# A minibinder against a Gimesia acetyltransferase

An aspartate sits on a strand of the target, an acetyltransferase from Gimesia, offering a negative charge beside the largely nonpolar side chains of the N-terminal loop. A helical binder of 94 residues lies across both features. No binding was measured: every structure and effect described here is computed.

Target sequence: MPLPDIRRVKVSRLAIIGAGDLGYSILRLANDIPQYDPVGFFDDTCQNSSVHGLPLLGGLDSIETKWNQGACDAMVIAIGYRHMQFRRELYDRLVSLNIRLANIIHPSVILAKDACIGSGSVLFPGCILDVGSRVGNNCILNAGVTIAHDSAVEDHTICGPGVTLAGFTCVQQSCFLGTHTTIIDHINVAPNITTGAGTVVIKNLTEPALYVGVPARKLKPNIN

Starting binder: ETSNQIIKRGTEILLELFRKYGPGFSEAEYEERLEAINELPDEPDDDPDVNPNNLSLLRVMYRHARKLEAAFSPEDQGRLEEVRALIERLEAAS

In silico complex, binder last:
């Protein structure tokens, strides 16, 4: 039974930025993590004083004020792949304000002893981070993502469910990898790349674009 | 009743529920955690505010006890409801 130990552990009050489906998913994830006590949401589009059973703390422009008033001890960004640039900009702003960004890691995640995770990253159930693997800041790894040995997912990248990286791979910043994307060993994926669901990457992806298929190819205008 | 006394009482109730219903929650763990909570001073430390960490601890324990609620006797469901009410009192004071 994962109960906090009153003698040594400060339970952090957690605010979730974004009250949509991802915010609710992260709330439910955090409820299984004894180090966090979710206390409210920040959201610009919610019309009620309460959302998902917690207070709406305010809109996103109230974050600094509420942080300075001691409304919470940590925050997590729950804004998904449709807003990749905004996610990065928001993260940078929170860091500039010295706001603590929580790592939300489900207890079922398997972490090798030397695996590293930045700050503000969310790892859903069933993820595996192998020896020498790294996950950067502000990443979202959906259920069942595997980061094999000596591989990295860099800042602001979102991996869909079942994404699998083989060894010695690097997915650079601000990528969105669709559900069940597979990347073979020794591949580099440049920043700002999107893959469609089920994409199999067998060579480096070097240009910001949408890639699809088996093997992955850049989606282009008609050539006729 | 002080905020710390409320936290002690709520925590004690939850520990008794975990003792009775919690899978893998041993008698030794019950006694150890009960001793730890009883060391909390009755008076708040410095200032009038409820200590946020202790309230958060109680809220987290209550949430986990709720997961076991289907197995509770009617009496023990009432004890869980008492904890909910205690938490509500602490939240109103903060």

The aspartate is Asp37, which meets Ser56, Arg59 and Val60 on the binder's third helix. Further along, that helix reaches the target's Asn31 and Asp32, while all three binder helices gather around the target's Leu3. Each round makes substitutions in the reference, the best design so far, and is judged against it.

## The third helix and its neighbours

Round 1 changes Ala36 to Lys, Asn53 to His, Ser56 to Val and Phe72 to Ile. After these substitutions, predicted affinity is lower. The variant has no reliable pose, so only the old contacts offer clues. Valine cannot make Ser56's hydrogen bond to the target's Asp37, and lysine brings positive charge to where Ala36 rests against the target's Arg7. Either could contribute, and the starting design remains the reference.

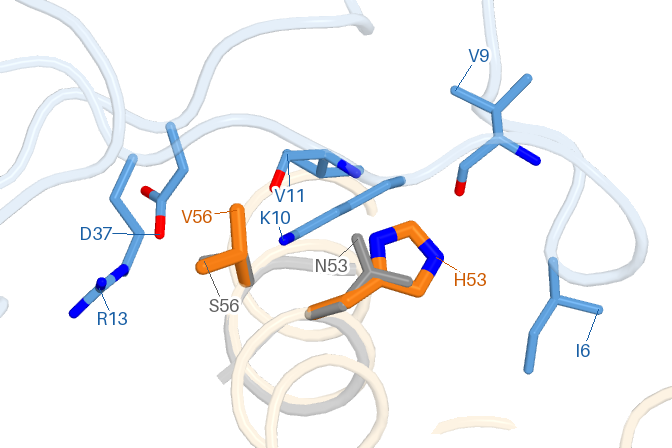
Asn53 to His and Ser56 to Val, overlaid on the earlier pose near the target's Val11, Arg13 and Asp37, with old side chains gray, new ones orange and target residues blue. These views use one predicted model apiece and draw its polar contacts as dashes; the discussion ignores those that don't recur across predictions.

Applied to the same binder in round 2, Pro52 to Glu and Val60 to Leu are predicted to be detrimental. Pro52 lies against the target's Arg13, and Val60 against its Pro4 and Asp37. Glutamate might seem a good partner for arginine, but no trustworthy pose supports that pairing. The longer leucine may fit poorly in the middle of the interface.

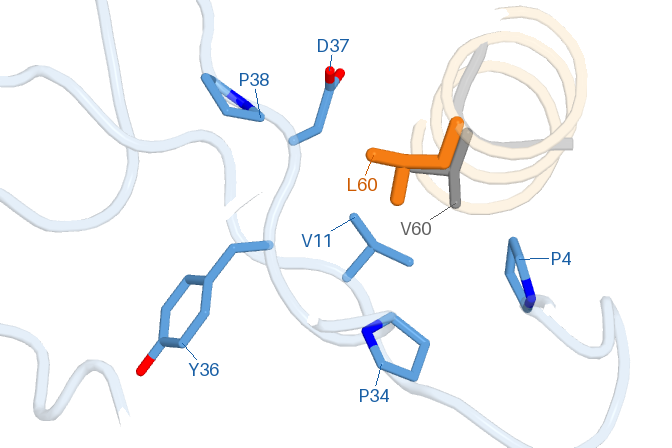
Val60 to Leu, with the target's Pro4, Pro34 and Asp37.

Carrying Asn53 to Tyr and Lys67 to Phe, the round 3 binder is expected to attach less firmly. Its position on the target is uncertain. Asn53 only grazes the target's Val11, whereas Lys67 forms a salt bridge with its Asp32. Phenylalanine cannot supply that charge, a plausible cost.

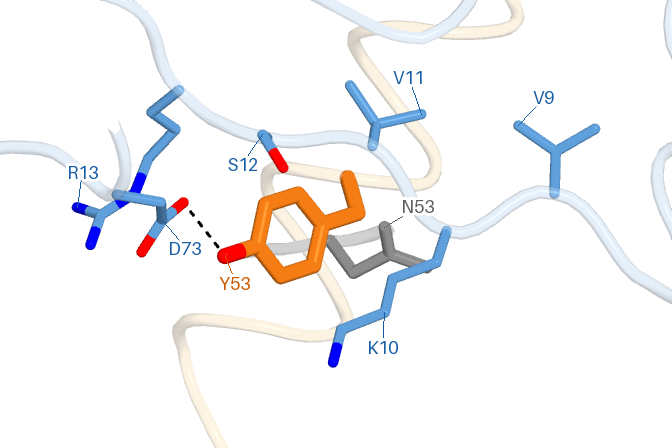
Asn53 to Tyr, with the target's Val9, Lys10 and Val11.

Round 4 changes Tyr62 to Phe and His64 to Tyr, and one would expect this variant to bind more tightly. His64 touches only the target's Leu3. Tyrosine keeps that contact, extends to Met1 and Pro34, and hydrogen-bonds to the backbone of Asp32. A larger ring with a polar tip appears to suit this nonpolar patch edged by backbone.

Nearby, the binder's Lys67 gains a hydrogen bond to the backbone of the target's Asn31, while Arg63 loses one to the Asn31 side chain. Position 62 has no steady contact before or after, so Tyr64 is the likelier cause, although it is not tested alone. Both substitutions enter the reference.

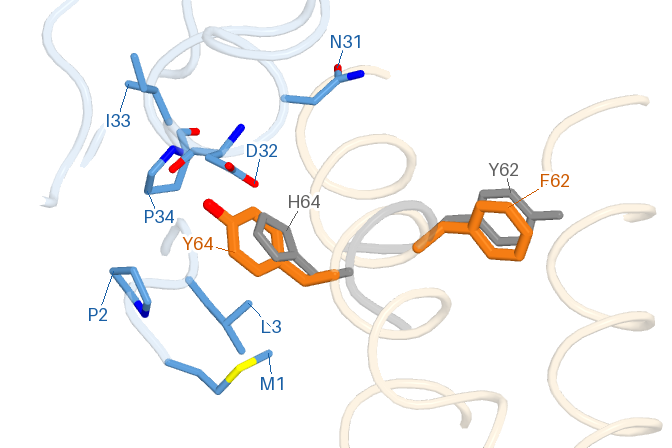
His64 to Tyr and Tyr62 to Phe, with the target's Met1, Leu3, Asp32 and Pro34.

Round 5 pairs Glu32 to Met with Leu68 to His, and the predicted verdict is an impaired binder. The binder's Glu32 forms a salt bridge with the target's Arg8, and Leu68 packs against its Met1. The variant cannot be placed with confidence, but it gives up a charge at one site and a purely nonpolar side chain at the other.

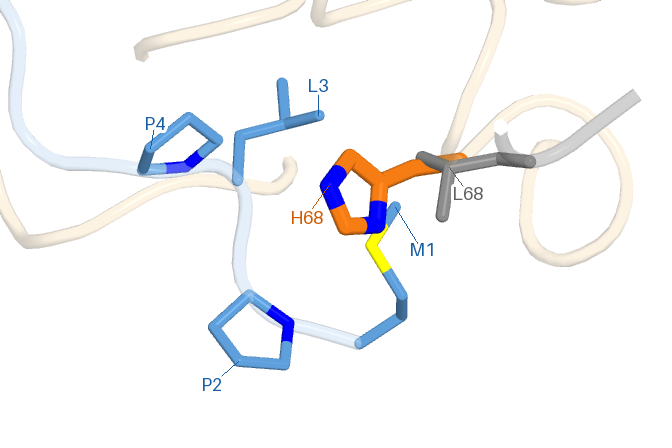
Leu68 to His, with the target's Met1, Pro2 and Leu3.

## Around the target's Asn31, Leu3 and Asp37

In round 6, Arg63 to Gln and Lys67 to Leu sharply reduce predicted affinity. Arg63 hydrogen-bonds to the backbone of the target's Asn31 and Tyr36, while Lys67 engages the Asn31 backbone and the charge of Asp32. Long, positive side chains suit the exposed carbonyls at the end of a helix. Removing both may explain why no convincing pose remains.

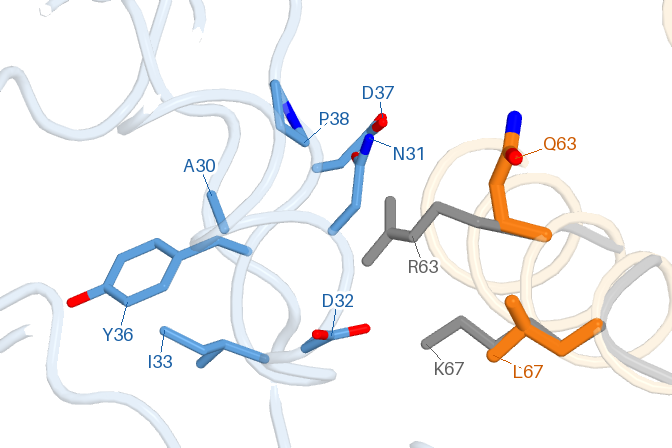
Arg63 to Gln and Lys67 to Leu, overlaid on the earlier pose near the target's Asn31, Asp32 and Tyr36.

After Arg33 to Tyr and Tyr64 to Arg in round 7, predicted affinity is much lower. The binding geometry is unresolved. In the reference, Arg33 hydrogen-bonds to the backbone of the target's Leu3 and Pro4, and Tyr64 covers its Met1, Leu3 and Pro34. Arginine is probably a poor stand-in for that ring, though the two substitutions cannot be separated.

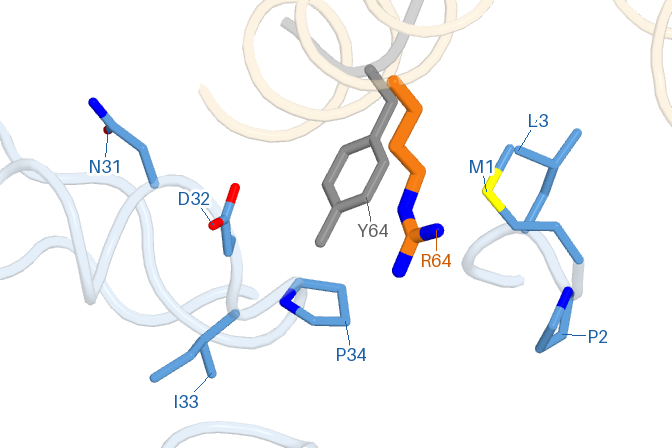
Tyr64 to Arg, with the target's Met1, Leu3, Asp32 and Pro34.

Round 8 applies Glu29 to Tyr and Arg63 to His, which are predicted to be strongly detrimental. No dependable pose emerges. Glu29 has no lasting target contact, so suspicion falls on position 63, where histidine is shorter, mostly uncharged and unlikely to span the target's Asn31 and Tyr36.

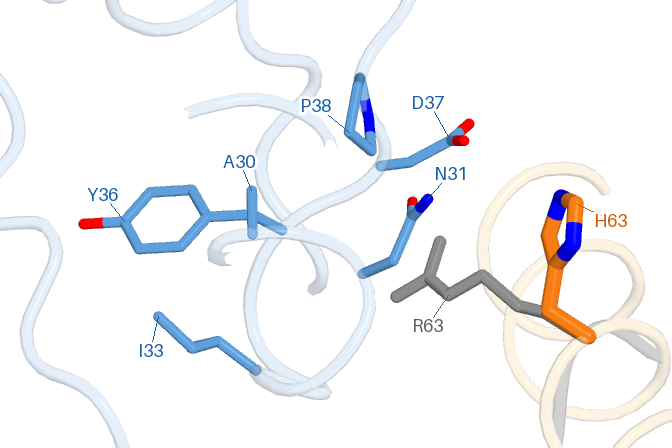
Arg63 to His, overlaid on the earlier pose near the target's Asn31 and Tyr36.

Carrying Phe18 to Met and Ser56 to Arg, the round 9 binder is expected to attach far less firmly. Phe18 packs on the target's Leu3, and Ser56 sits against its Val11 and Asp37. Arginine complements aspartate in charge, but may be too large for a place that serine fills. With the pose in doubt, losing the phenylalanine ring is also a possible cause.

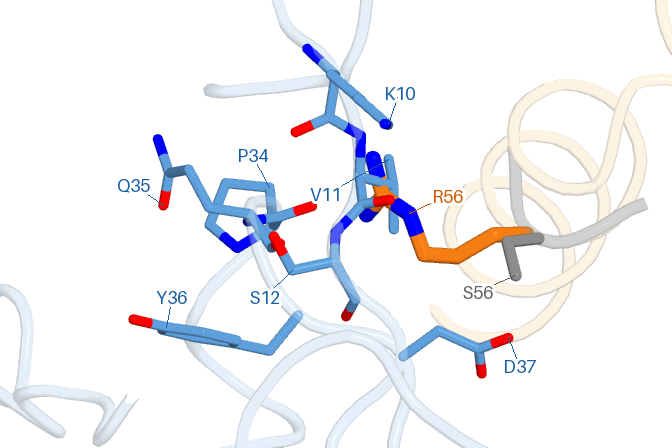
Ser56 to Arg, overlaid on the earlier pose near the target's Val11 and Asp37.

Round 10 combines Pro52 to Phe with Arg63 to Gln, and one would expect much weaker binding. The model finds no secure placement. Pro52's contact with the target's Arg13 is altered, but the feature shared with rounds 6 and 8 is the loss of Arg63. Glutamine can donate hydrogen bonds, so arginine's reach and charge probably matter too.

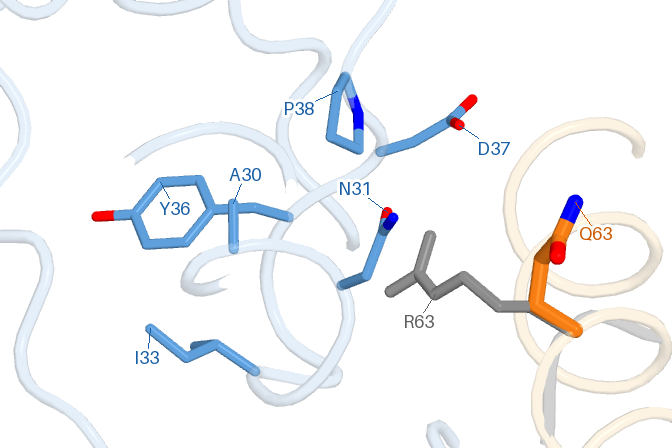
Arg63 to Gln, overlaid on the earlier pose near the target's Asn31, Ile33 and Tyr36.

## Along the target's N-terminal segment

Round 11 changes Asn54 to Arg and Leu57 to His, and the predicted verdict is an improved binder. Leu57 packs against the target's Ile6 and Val11. Histidine retains these contacts, touches Pro4 and hydrogen-bonds to the backbone of Val9, while the binder's Asn53 gains a hydrogen bond to the Val11 backbone. A polar ring seems to serve both the nonpolar side chains and the exposed backbone here. Arg54 makes no steady contact at this stage. Both substitutions are kept.

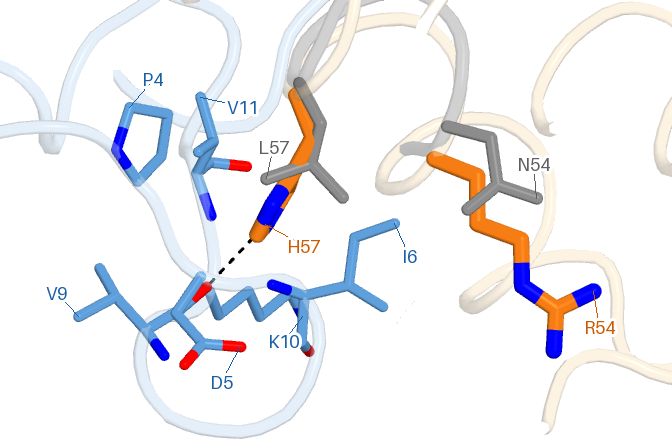
Leu57 to His and Asn54 to Arg, with the target's Pro4, Ile6, Val9 and Val11.

In round 12, Glu39 to Asp and Leu40 to Ala greatly reduce predicted affinity. Glu39 forms a salt bridge with the target's Arg7, which the shorter aspartate may struggle to reach. Leu40 has no regular target contact, but its bulk could support the binder's own loop. Without a reliable pose, both explanations are tentative.

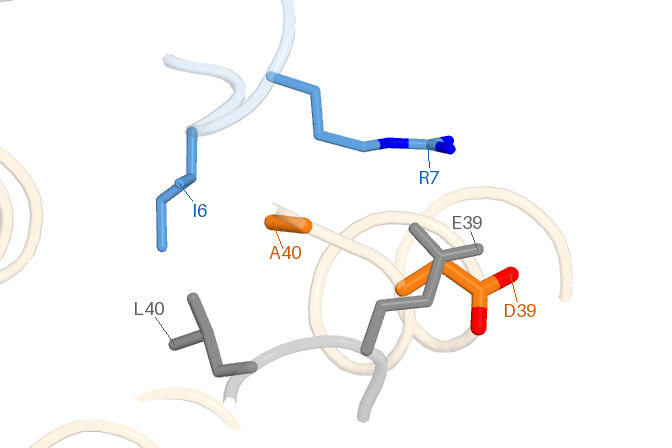
Glu39 to Asp and Leu40 to Ala, overlaid on the earlier pose near the target's Ile6 and Arg7.

After Leu40 to Ile and Ser94 to Gln in round 13, predicted affinity is higher. Ile40 just brushes the target's Ile6, position 94 still makes no steady contact, and the binder's Glu32 now lies near the like-charged Asp5 of the target. These contacts do not explain the gain. The variant becomes the reference.

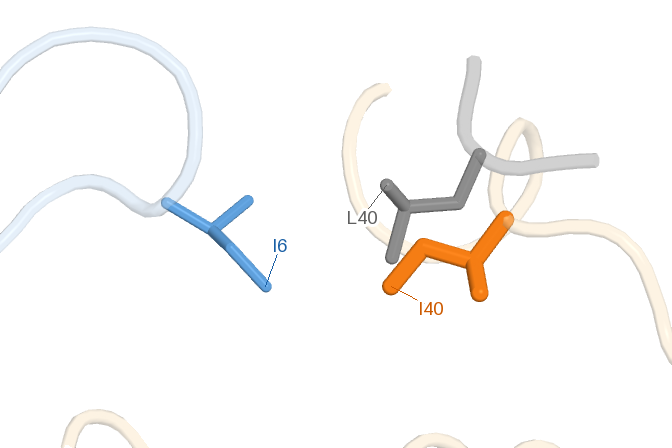
Leu40 to Ile, with the target's Ile6.

Round 14 applies Gly22 to Ala, Arg33 to Lys, Val60 to Ile and Arg63 to Ile, a set predicted to be highly detrimental. It cannot be confidently positioned. Gly22 only skims the target's Met1, Arg33 bonds to the backbone of its Leu3 and Pro4, and Val60 packs on its Pro4, Pro34 and Asp37. Isoleucine cannot make Arg63's hydrogen bonds to the target's Asn31 and Tyr36, a likely cost, though the other changes may contribute.

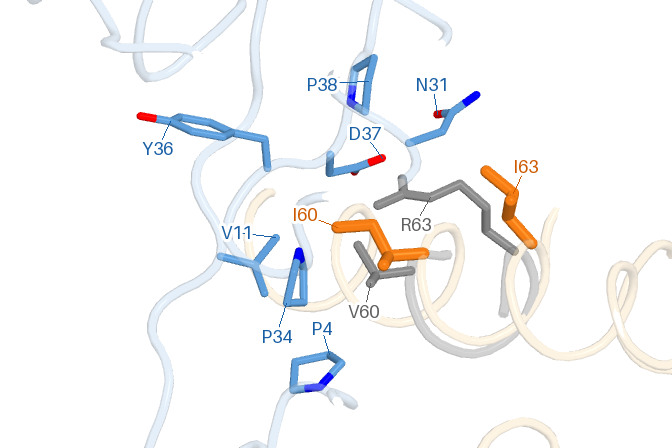
Arg63 to Ile and Val60 to Ile, overlaid on the earlier pose near the target's Pro4, Asn31, Tyr36 and Asp37.

Carrying Ile7 to Leu, Thr11 to Ile, Arg33 to His and Pro52 to Leu, the round 15 binder is expected to attach more firmly. His33 still packs on the target's Leu3, but lacks arginine's backbone hydrogen bonds and its contact with Asp5, so these appear dispensable. Leu52 only grazes the target's Arg13, Ile11 lightly touches its Ile6, and Leu7 makes no steady contact.

Elsewhere, the binder's Glu39 regains its salt bridge with the target's Arg7, and Asn53 hydrogen-bonds to the target's Val9 backbone. The binder's Met61 shifts from the target's Pro4 to Leu3, and Val60 also leaves Pro4. The gain may come from this resettling, and no single substitution can be credited. All four are kept.

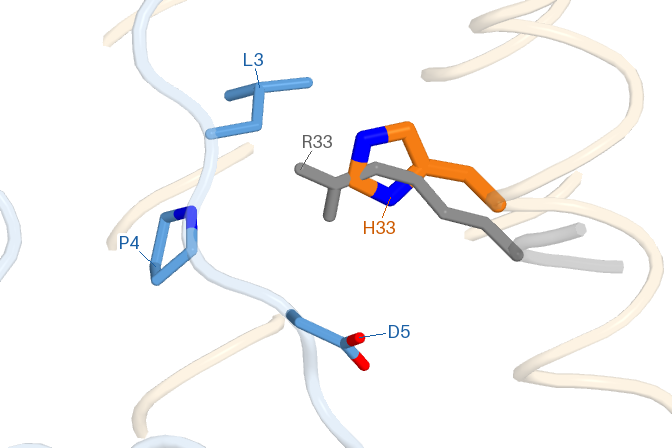
Arg33 to His, with the target's Leu3, Pro4 and Asp5.

## The interface as a whole

The best design combines rounds 4, 11, 13 and 15. It is predicted to bind far better than the start, and its interface is modelled with confidence.

Final binder: ETSNQILKRGIEILLELFRKYGPGFSEAEYEEHLEAINEIPDEPDDDPDVNLNRLSHLRVMFRYARKLEAAFSPEDQGRLEEVRALIERLEAAQ

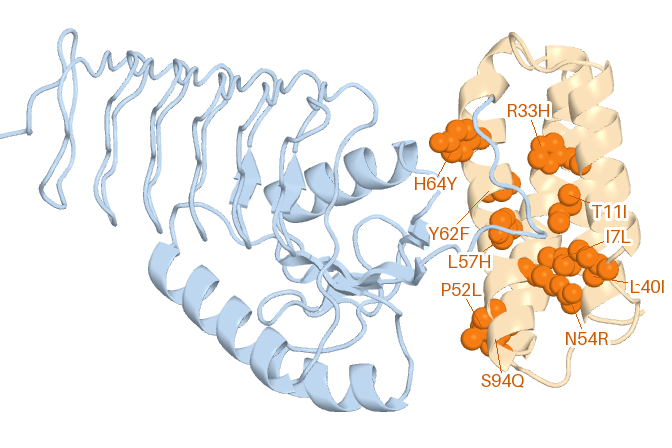
The final complex, with the target pale blue, the binder pale orange and side chains that differ from the start as orange spheres.

The predictions favor a binder that surrounds the target's Leu3 with rings and nonpolar side chains, here Phe18, Phe25, His33, Met61 and Tyr64. At binder positions 57 and 64 they favor rings that both pack and hydrogen-bond to the backbone, with histidine at the target's Val9 and tyrosine at its Asp32. Asn53 adds backbone bonds to the target's Val9 and Val11.

The target's Asp37 is best met by compact Ser56 and Val60 beside a charged Arg59. The binder's Arg63 reaches the backbone of the target's Asn31, Ile33 and Tyr36, while Lys67 and Glu39 pair with the target's Asp32 and Arg7, respectively.

The changes to avoid, with the caution that none is tested alone, are added bulk at binder positions 56 and 60, loss of the charge at 67 or the ring at 64, and shorter side chains at 39 and 40. The most consistent warning concerns Arg63, since every variant lacking it is predicted to bind far more weakly.